Biochemist: The target is a winged helix-turn-helix domain-containing protein from Aeromonas.

Target sequence: MAVEREKIQLEHNSKLMTIDVTEGYIKLGNKDNLRMMKLGKREAAILRFFLKHENEVVSKDELLEHAWKETIVCENSVVVAVSNLRRLFRKIDEDCCCLKTISGKGYIFSAAESGFLKKITH

Starting binder: NNKKKKKKAAAGEEGDEEDERLLYSNVGIIMKYIPDDVEAGRWIDLLVDARGSEDAMIRVAQEAIASAQ

The two are predicted to dock like this:
């Protein structure tokens, strides 16, 4: 695949969120009123990793290695980034369970839990 | 001591650094007192929502500690 631009869309109760994980932008709102937000570099990196490992348990160490590999940080940075992503998804669906904590193991990202999540590549 | 030299930082970024330190300090406290990843994550979500208010973040962390006792 030549195109590395990935966009994901979440739609729930007429709310639309489009996330461009390559450019780091978020479009959020109803169909007539979209707001632009910036996606943090760490949040974008872990989201790209979660998208590649959808429905797989991903450990904190794996996230640290892929998103913070050149930075000496504690696992609290991972926890905050995951929380930021959860907060983002809950803007579309307050009950969203798309990014779940698996106690003692890490996290799992599931499109089925987001109501409607569409990975747009190419 | 929260004095971190960011010579290239604007004044607004200095405020963000203090907020960031408070955030991570309280994340550490919550994770220390609440060993269950799922429960700790819920408190950390509330903490992140309280970002921008030092008092609100401290209250969330204190409530989390109280819930573990």
């Amino acid at each position: 695949m030549a195109v590395e631009r990935e966009k994901i869309q979440l739609e729930h109760n007429s709310k639309l969120m489009t996330i461009d994980v390559t450019e780091g932008y978020i479009k959020l709102g109803n169909k007539d009123n979209l707001r632009m937000m910036k996606l943090g570099k760490r949040e974008a990196a872990i989201l790209r990793f979660f998208l590649k490992h959808e429905n797989e348990v991903v450990s904190k160490d794996e996230l640290l290695e892929h998103a913070w590999k050149e930075t000496i940080v504690c696992e609290n940075s991972v926890v905050v980034a995951v929380s930021n992503l959860r907060r983002l998804f809950r803007k579309i669906d307050e009950d969203c369970c798309c990014l779940k904590t698996i106690s003692g193991k890490g996290y799992i990202f599931s499109a089925a839990e987001s109501g409607f999540l569409k990975k747009i590549t190419h | 001591n929260n004095k971190k030299k960011k010579k290239k930082a604007a004044a607004g970024e200095e405020g963000d650094e203090e907020d960031e330190r408070l955030l991570y300090s309280n994340v550490g406290i919550i994770m220390k007192y609440i060993p269950d990843d799922v429960e700790a994550g819920r408190w950390i979500d509330l903490l992140v929502d309280a970002r921008g208010s030092e008092d609100a973040m401290i209250r969330v962390a204190q409530e989390a500690i109280a819930s573990a006792q």

Structural biologist: All the structures and outcomes here are computed predictions, not measurements.

Biochemist: Do Y24R and D45E compromise binding relative to the starting baseline?

Structural biologist: Yes, predicted binding suffers badly. In the baseline, binder Tyr24 on helix 1 rests against target Asn76, Ser77 and Val80. Binder Asp45 on helix 2 hydrogen-bonds to target Ser83 and forms a salt bridge with Arg90. The variant cannot be placed reliably, and neither substitution can be blamed alone.

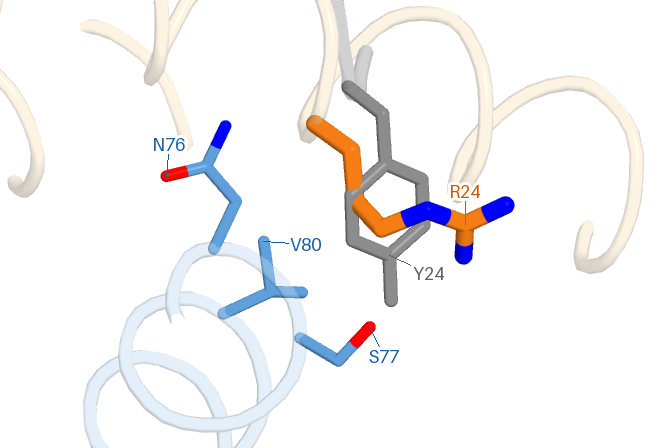
Y24R beside target Asn76, Ser77 and Val80, with the old side chain gray, the new one orange and target residues blue. Only one of the repeated predictions is pictured each time, with dashes for its possible hydrogen bonds; only those that persist from model to model count as bonds in the text.

Biochemist: Is the interaction likely to be reinforced by D36E, D45L and V48A?

Structural biologist: No, it is predicted to be severely undermined, with no dependable binding position. Leucine cannot reproduce Asp45's polar bonds. The other substitutions may disturb loop residue Asp36's hydrogen bond to target Ser103 and Val48's packing against target Ser83.

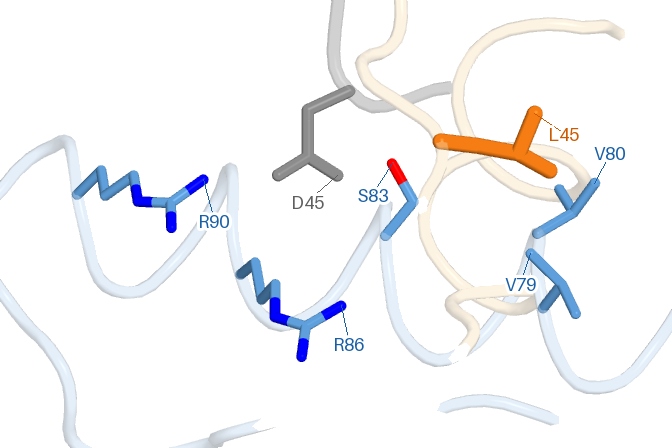
D45L overlaid on the baseline pose, near target Val79, Val80, Ser83, Arg86 and Arg90.

Biochemist: Is the binder improved by V38T, I44V and D45H?

Structural biologist: It appears not; modelled binding is far worse, and the new contacts are uncertain. On baseline helix 2, Val38 meets target Thr101 and Ile44 meets target Val79. Histidine lacks Asp45's negative charge, which may matter, but its effect isn't isolated.

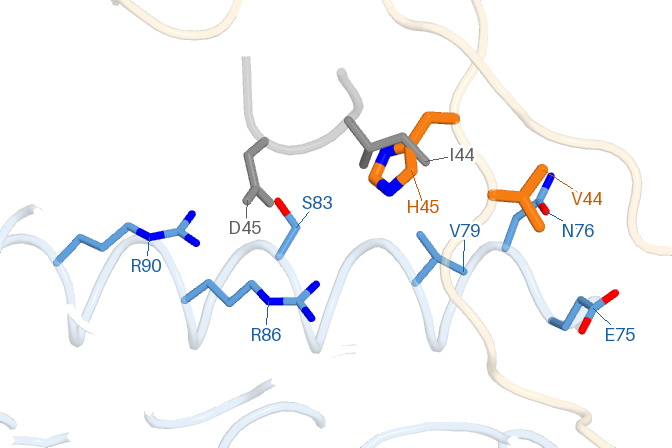
D45H and I44V overlaid on the baseline pose, near target Glu75, Asn76, Val79, Ser83, Arg86 and Arg90.

Biochemist: Do I44V and D49M compromise binding?

Structural biologist: No, they are a predicted improvement, and both enter the baseline. The smaller Val44 still reaches target Val79, while Met49 gives up aspartate's salt bridge with target Arg87 and only grazes it. Binder Asp45 gains a salt bridge with target Arg86, and binder Met31 loses contact with target Val79. The new bridge may help, though this mixed exchange doesn't clearly explain the gain.

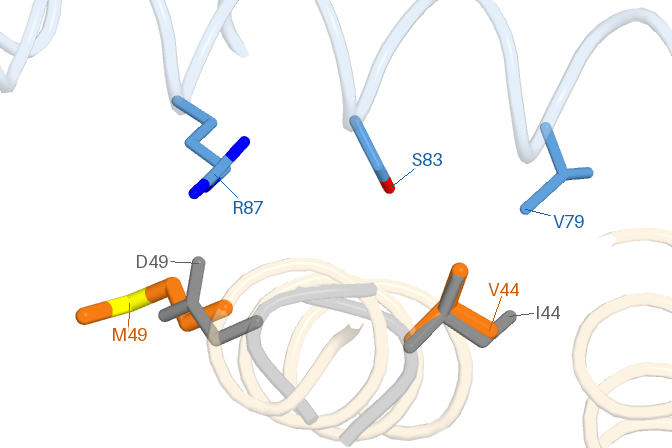
I44V and D49M with target Val79, Ser83 and Arg87.

Biochemist: Are S25L, G41D and L46K likely to reinforce the interaction?

Structural biologist: Yes, it is expected to strengthen, and all three carry forward. Gly41 on helix 2 only brushes target Ser83, whereas Asp41 forms a salt bridge with target Arg86 and both packs against and hydrogen-bonds to Thr101. Binder Met49 also settles against target Arg87. Positions 25 and 46 make no consistent contact before or after, so the added carboxylate is a plausible but unproven cause.

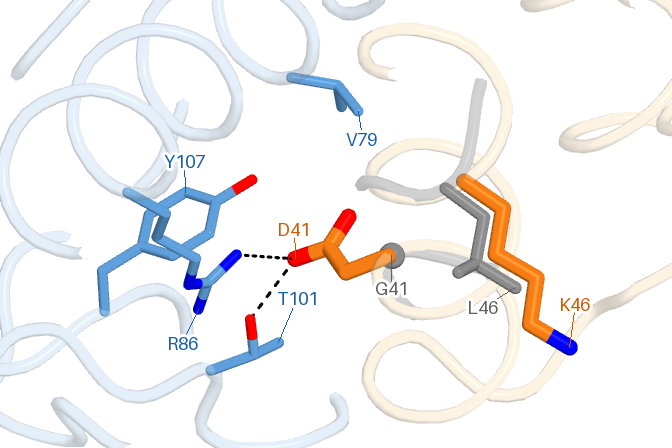
G41D and L46K with target Val79, Arg86, Thr101 and Tyr107.

Biochemist: Is the binder improved by E63R?

Structural biologist: It appears not; predicted binding worsens. This reverses a charge on helix 3, where neither side chain keeps contact with the target, so the contacts don't explain the loss.

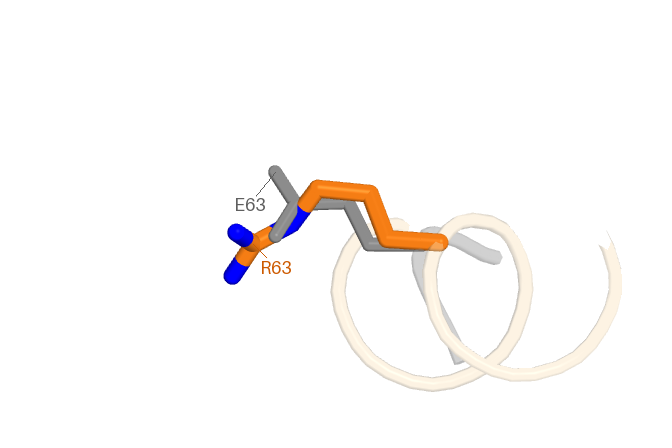
E63R, with no target residue close enough to draw.

Biochemist: Do V27T, D36V and D41E compromise binding relative to the baseline?

Structural biologist: Yes, computed binding falls sharply. Thr27 adds target Val79 to valine's contacts with Asn76 and Val80, and Glu41 keeps aspartate's partners while reaching target Tyr107. Val36, however, loses the hydrogen bond to target Ser103. That loss, or a polar threonine against hydrophobic valines, might outweigh the added contacts.

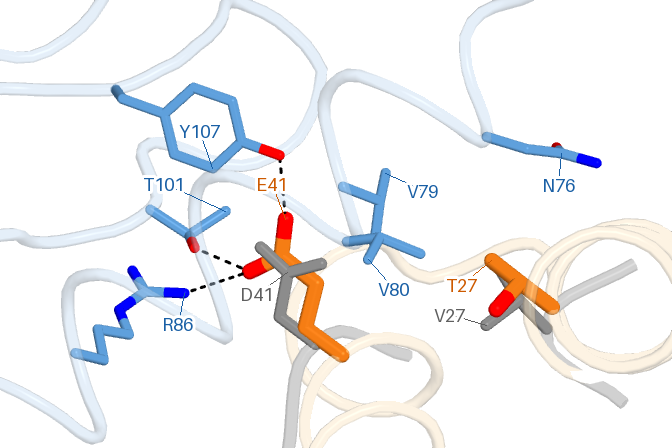
D41E and V27T with target Asn76, Val79, Val80, Arg86, Thr101 and Tyr107.

Biochemist: Is Y24R alone likely to reinforce the interaction?

Structural biologist: No, it is predicted to undermine it. Arg24 still lies against target Asn76 and Ser77, and adds a backbone hydrogen bond to Asn76, but loses tyrosine's contact with Val80. An aromatic ring probably covers that hydrophobic spot better than a flexible, charged chain.

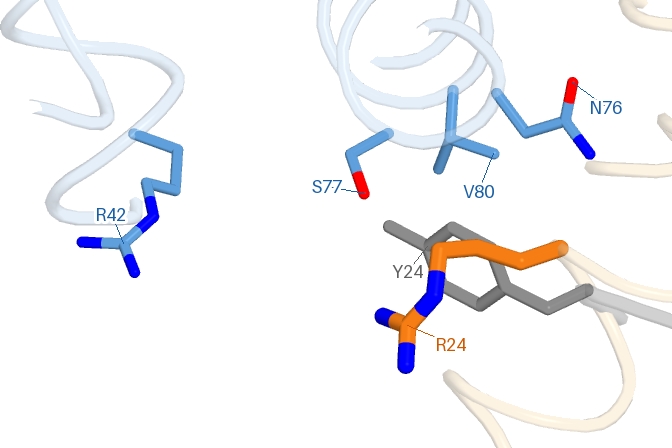
Y24R with target Arg42, Asn76, Ser77 and Val80.

Biochemist: Is the design improved by Y24H and R51A?

Structural biologist: Apparently not; modelled binding weakens. His24 keeps target Ser77 and Val80 but loses Asn76, perhaps because its ring is smaller. Ala51, in a binder loop, also gives up arginine's faint contact with target Asn84, so either substitution could contribute.

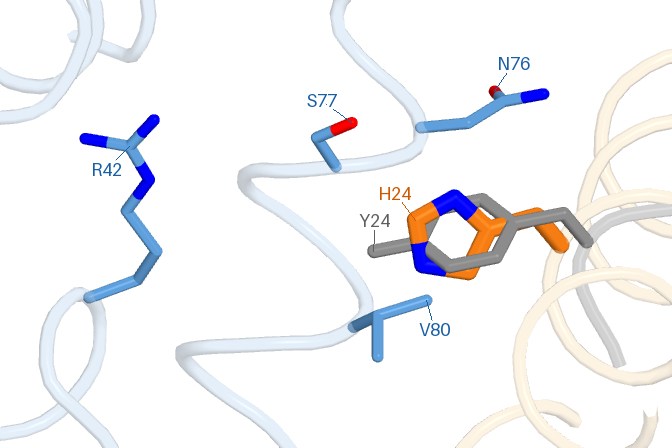
Y24H with target Arg42, Asn76, Ser77 and Val80.

Biochemist: Does G28L compromise binding?

Structural biologist: Yes, the predicted loss is large. Gly28 on helix 1 just skims target Asn76, while leucine presses against it. Neighbouring binder residues gain contacts, but Tyr24 loses target Ser77. I infer that having no side chain here lets the helix sit more favorably.

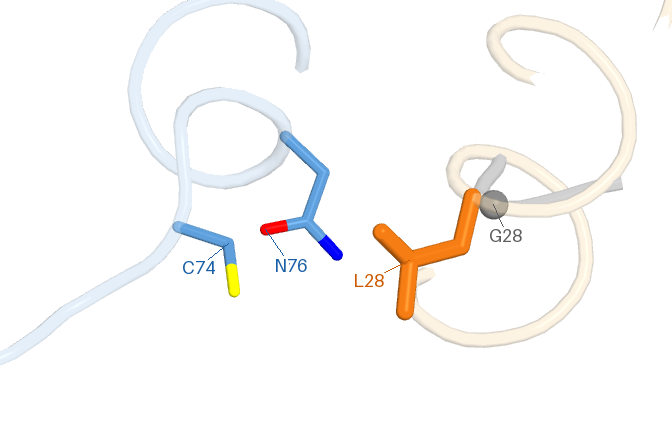
G28L with target Cys74 and Asn76.

Biochemist: Is the interaction likely to be reinforced by Y24V, G28A and M49H?

Structural biologist: No, it is expected to be much weaker. Val24 only grazes the patch that tyrosine covers, and His49 loosens methionine's contact with target Arg87. Ala28, like glycine, hardly meets target Asn76. Reduced packing on both helices could account for the drop.

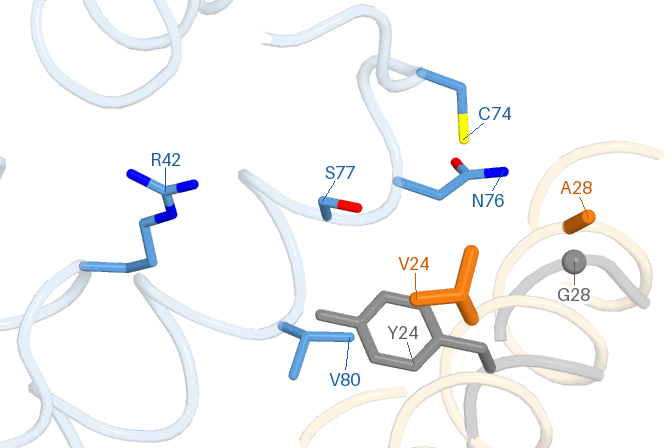
Y24V and G28A with target Arg42, Cys74, Asn76, Ser77 and Val80.

Biochemist: Do G28Y and M49E improve the binder?

Structural biologist: It appears not; predicted binding is far worse, with no trustworthy arrangement of the complex. Glutamate could in principle pair with target Arg87, where Met49 rests. A bulky tyrosine crowding target Asn76 would fit the G28L result, but the two effects aren't separated here.

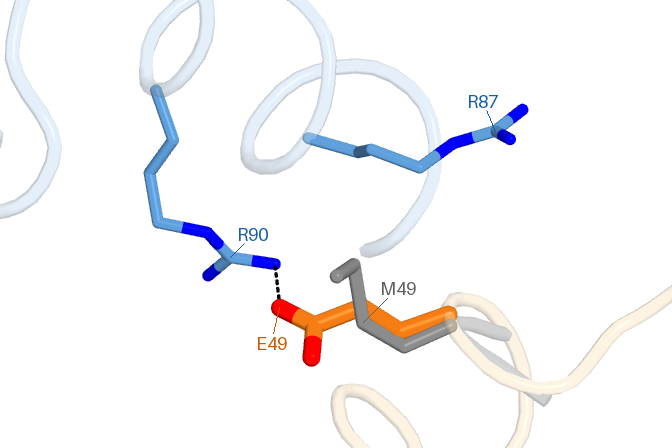
M49E with target Arg87 and Arg90.

Biochemist: Does V48P compromise binding?

Structural biologist: Yes, computed binding weakens. Val48 rests against target Arg87 in the baseline, and proline loses that contact, although binder Val44, Asp45 and Leu47 gain backbone hydrogen bonds to that arginine. Proline lacks the amide hydrogen a helix uses, so it may distort helix 2.

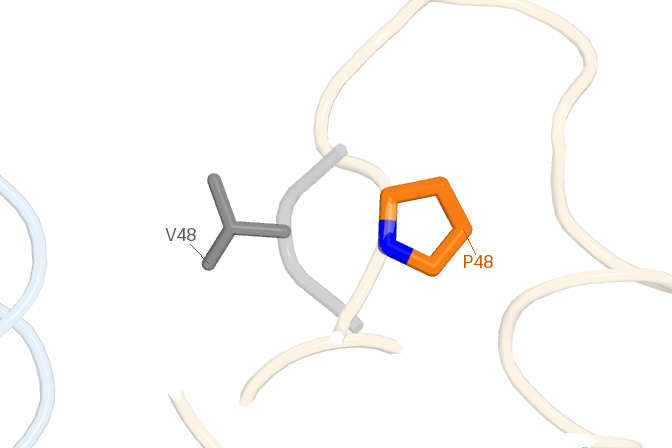
V48P, with the old binder overlaid on the new pose and no target residue close enough to draw.

Biochemist: Are D37R and V44G likely to reinforce the interaction?

Structural biologist: No, they are predicted to weaken it greatly, leaving the binder's placement unresolved. Baseline Asp37 lies against target Ser103 and hydrogen-bonds to the backbone of Gly104, a role a long, positive arginine may fill poorly. Glycine removes the side chain touching target Val79 and may loosen helix 2.

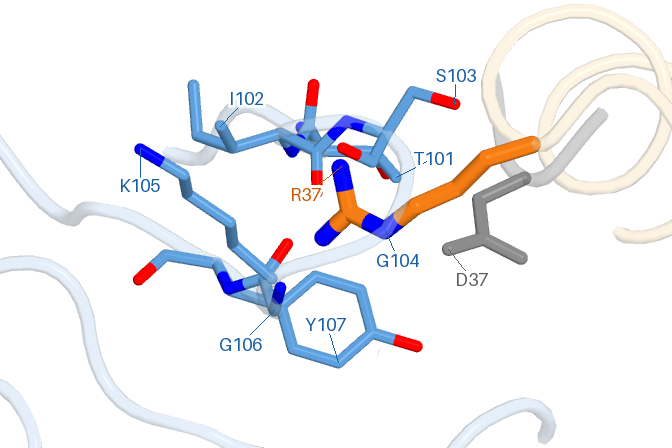
D37R overlaid on the baseline pose, beside target Thr101 through Tyr107.

Biochemist: Is the binder improved by L23H?

Structural biologist: It seems not; modelled binding worsens. Leu23 on helix 1 now only brushes target Val80, whereas histidine packs there and hydrogen-bonds to target Ser83. But binder Asp45 loses its own bond to Ser83, while binder Val27 and Met49 lose target Asn76 and Arg87, respectively. Despite some gains elsewhere, histidine may displace better interactions than it supplies.

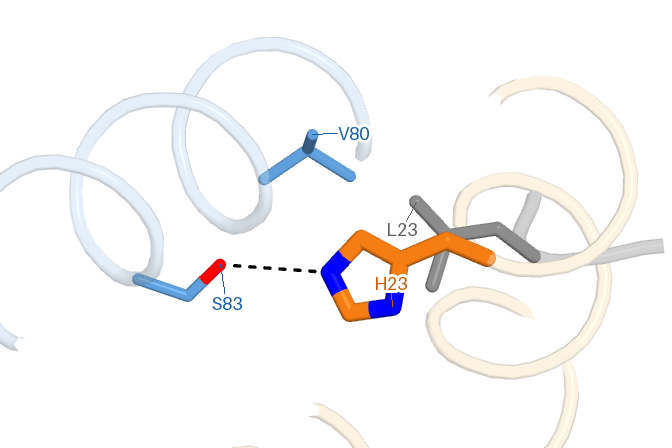
L23H with target Val80 and Ser83.

Biochemist: Does V60I compromise binding relative to the baseline?

Structural biologist: No, it is a predicted improvement and is kept. Neither valine nor isoleucine at this helix 3 position holds a target contact, but binder Arg51 gains a hydrogen bond to target Asn84. The larger side chain might adjust the binder's internal packing, though the contacts don't establish that.

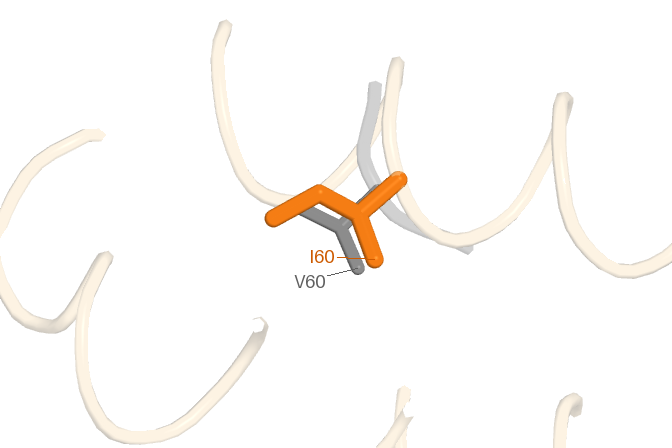
V60I, with no target residue close enough to draw.

Biochemist: Which design is best overall?

Structural biologist: The one carrying S25L, G41D, I44V, L46K, D49M and V60I. Its predicted binding is far better than the starting binder's, and its interface is modelled with confidence.

Final binder: NNKKKKKKAAAGEEGDEEDERLLYLNVGIIMKYIPDDVEADRWVDKLVMARGSEDAMIRIAQEAIASAQ

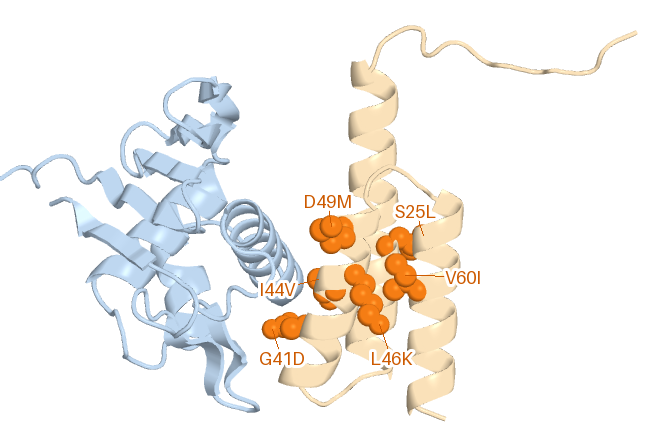
The final complex, with the target pale blue, the binder pale orange and side chains that differ from the start as orange spheres.

Biochemist: What does this target want from a binder?

Structural biologist: The predictions favor aspartates along helix 2 and the preceding loop, facing basic and polar target residues. Binder Asp36 meets target Ser103, Asp37 meets target Lys60 and Gly104, Asp41 meets target Arg86 and Thr101, and Asp45 meets target Ser83 and Arg90. Every design replacing one fares far worse, though always alongside other substitutions.

They also favor hydrophobic packing nearby: the binder's aromatic Tyr24 and aliphatic Val27 over target Val80, Met31 and Val44 against target Val79, Val38 against target Thr101, and Val48 and Met49 along target Arg87. Ile60 appears to help indirectly. They disfavor bulk at binder position 28, smaller or charged replacements for Tyr24, histidine at 23, proline at 48 and arginine at 63. Extra contacts alone do not ensure better predicted binding.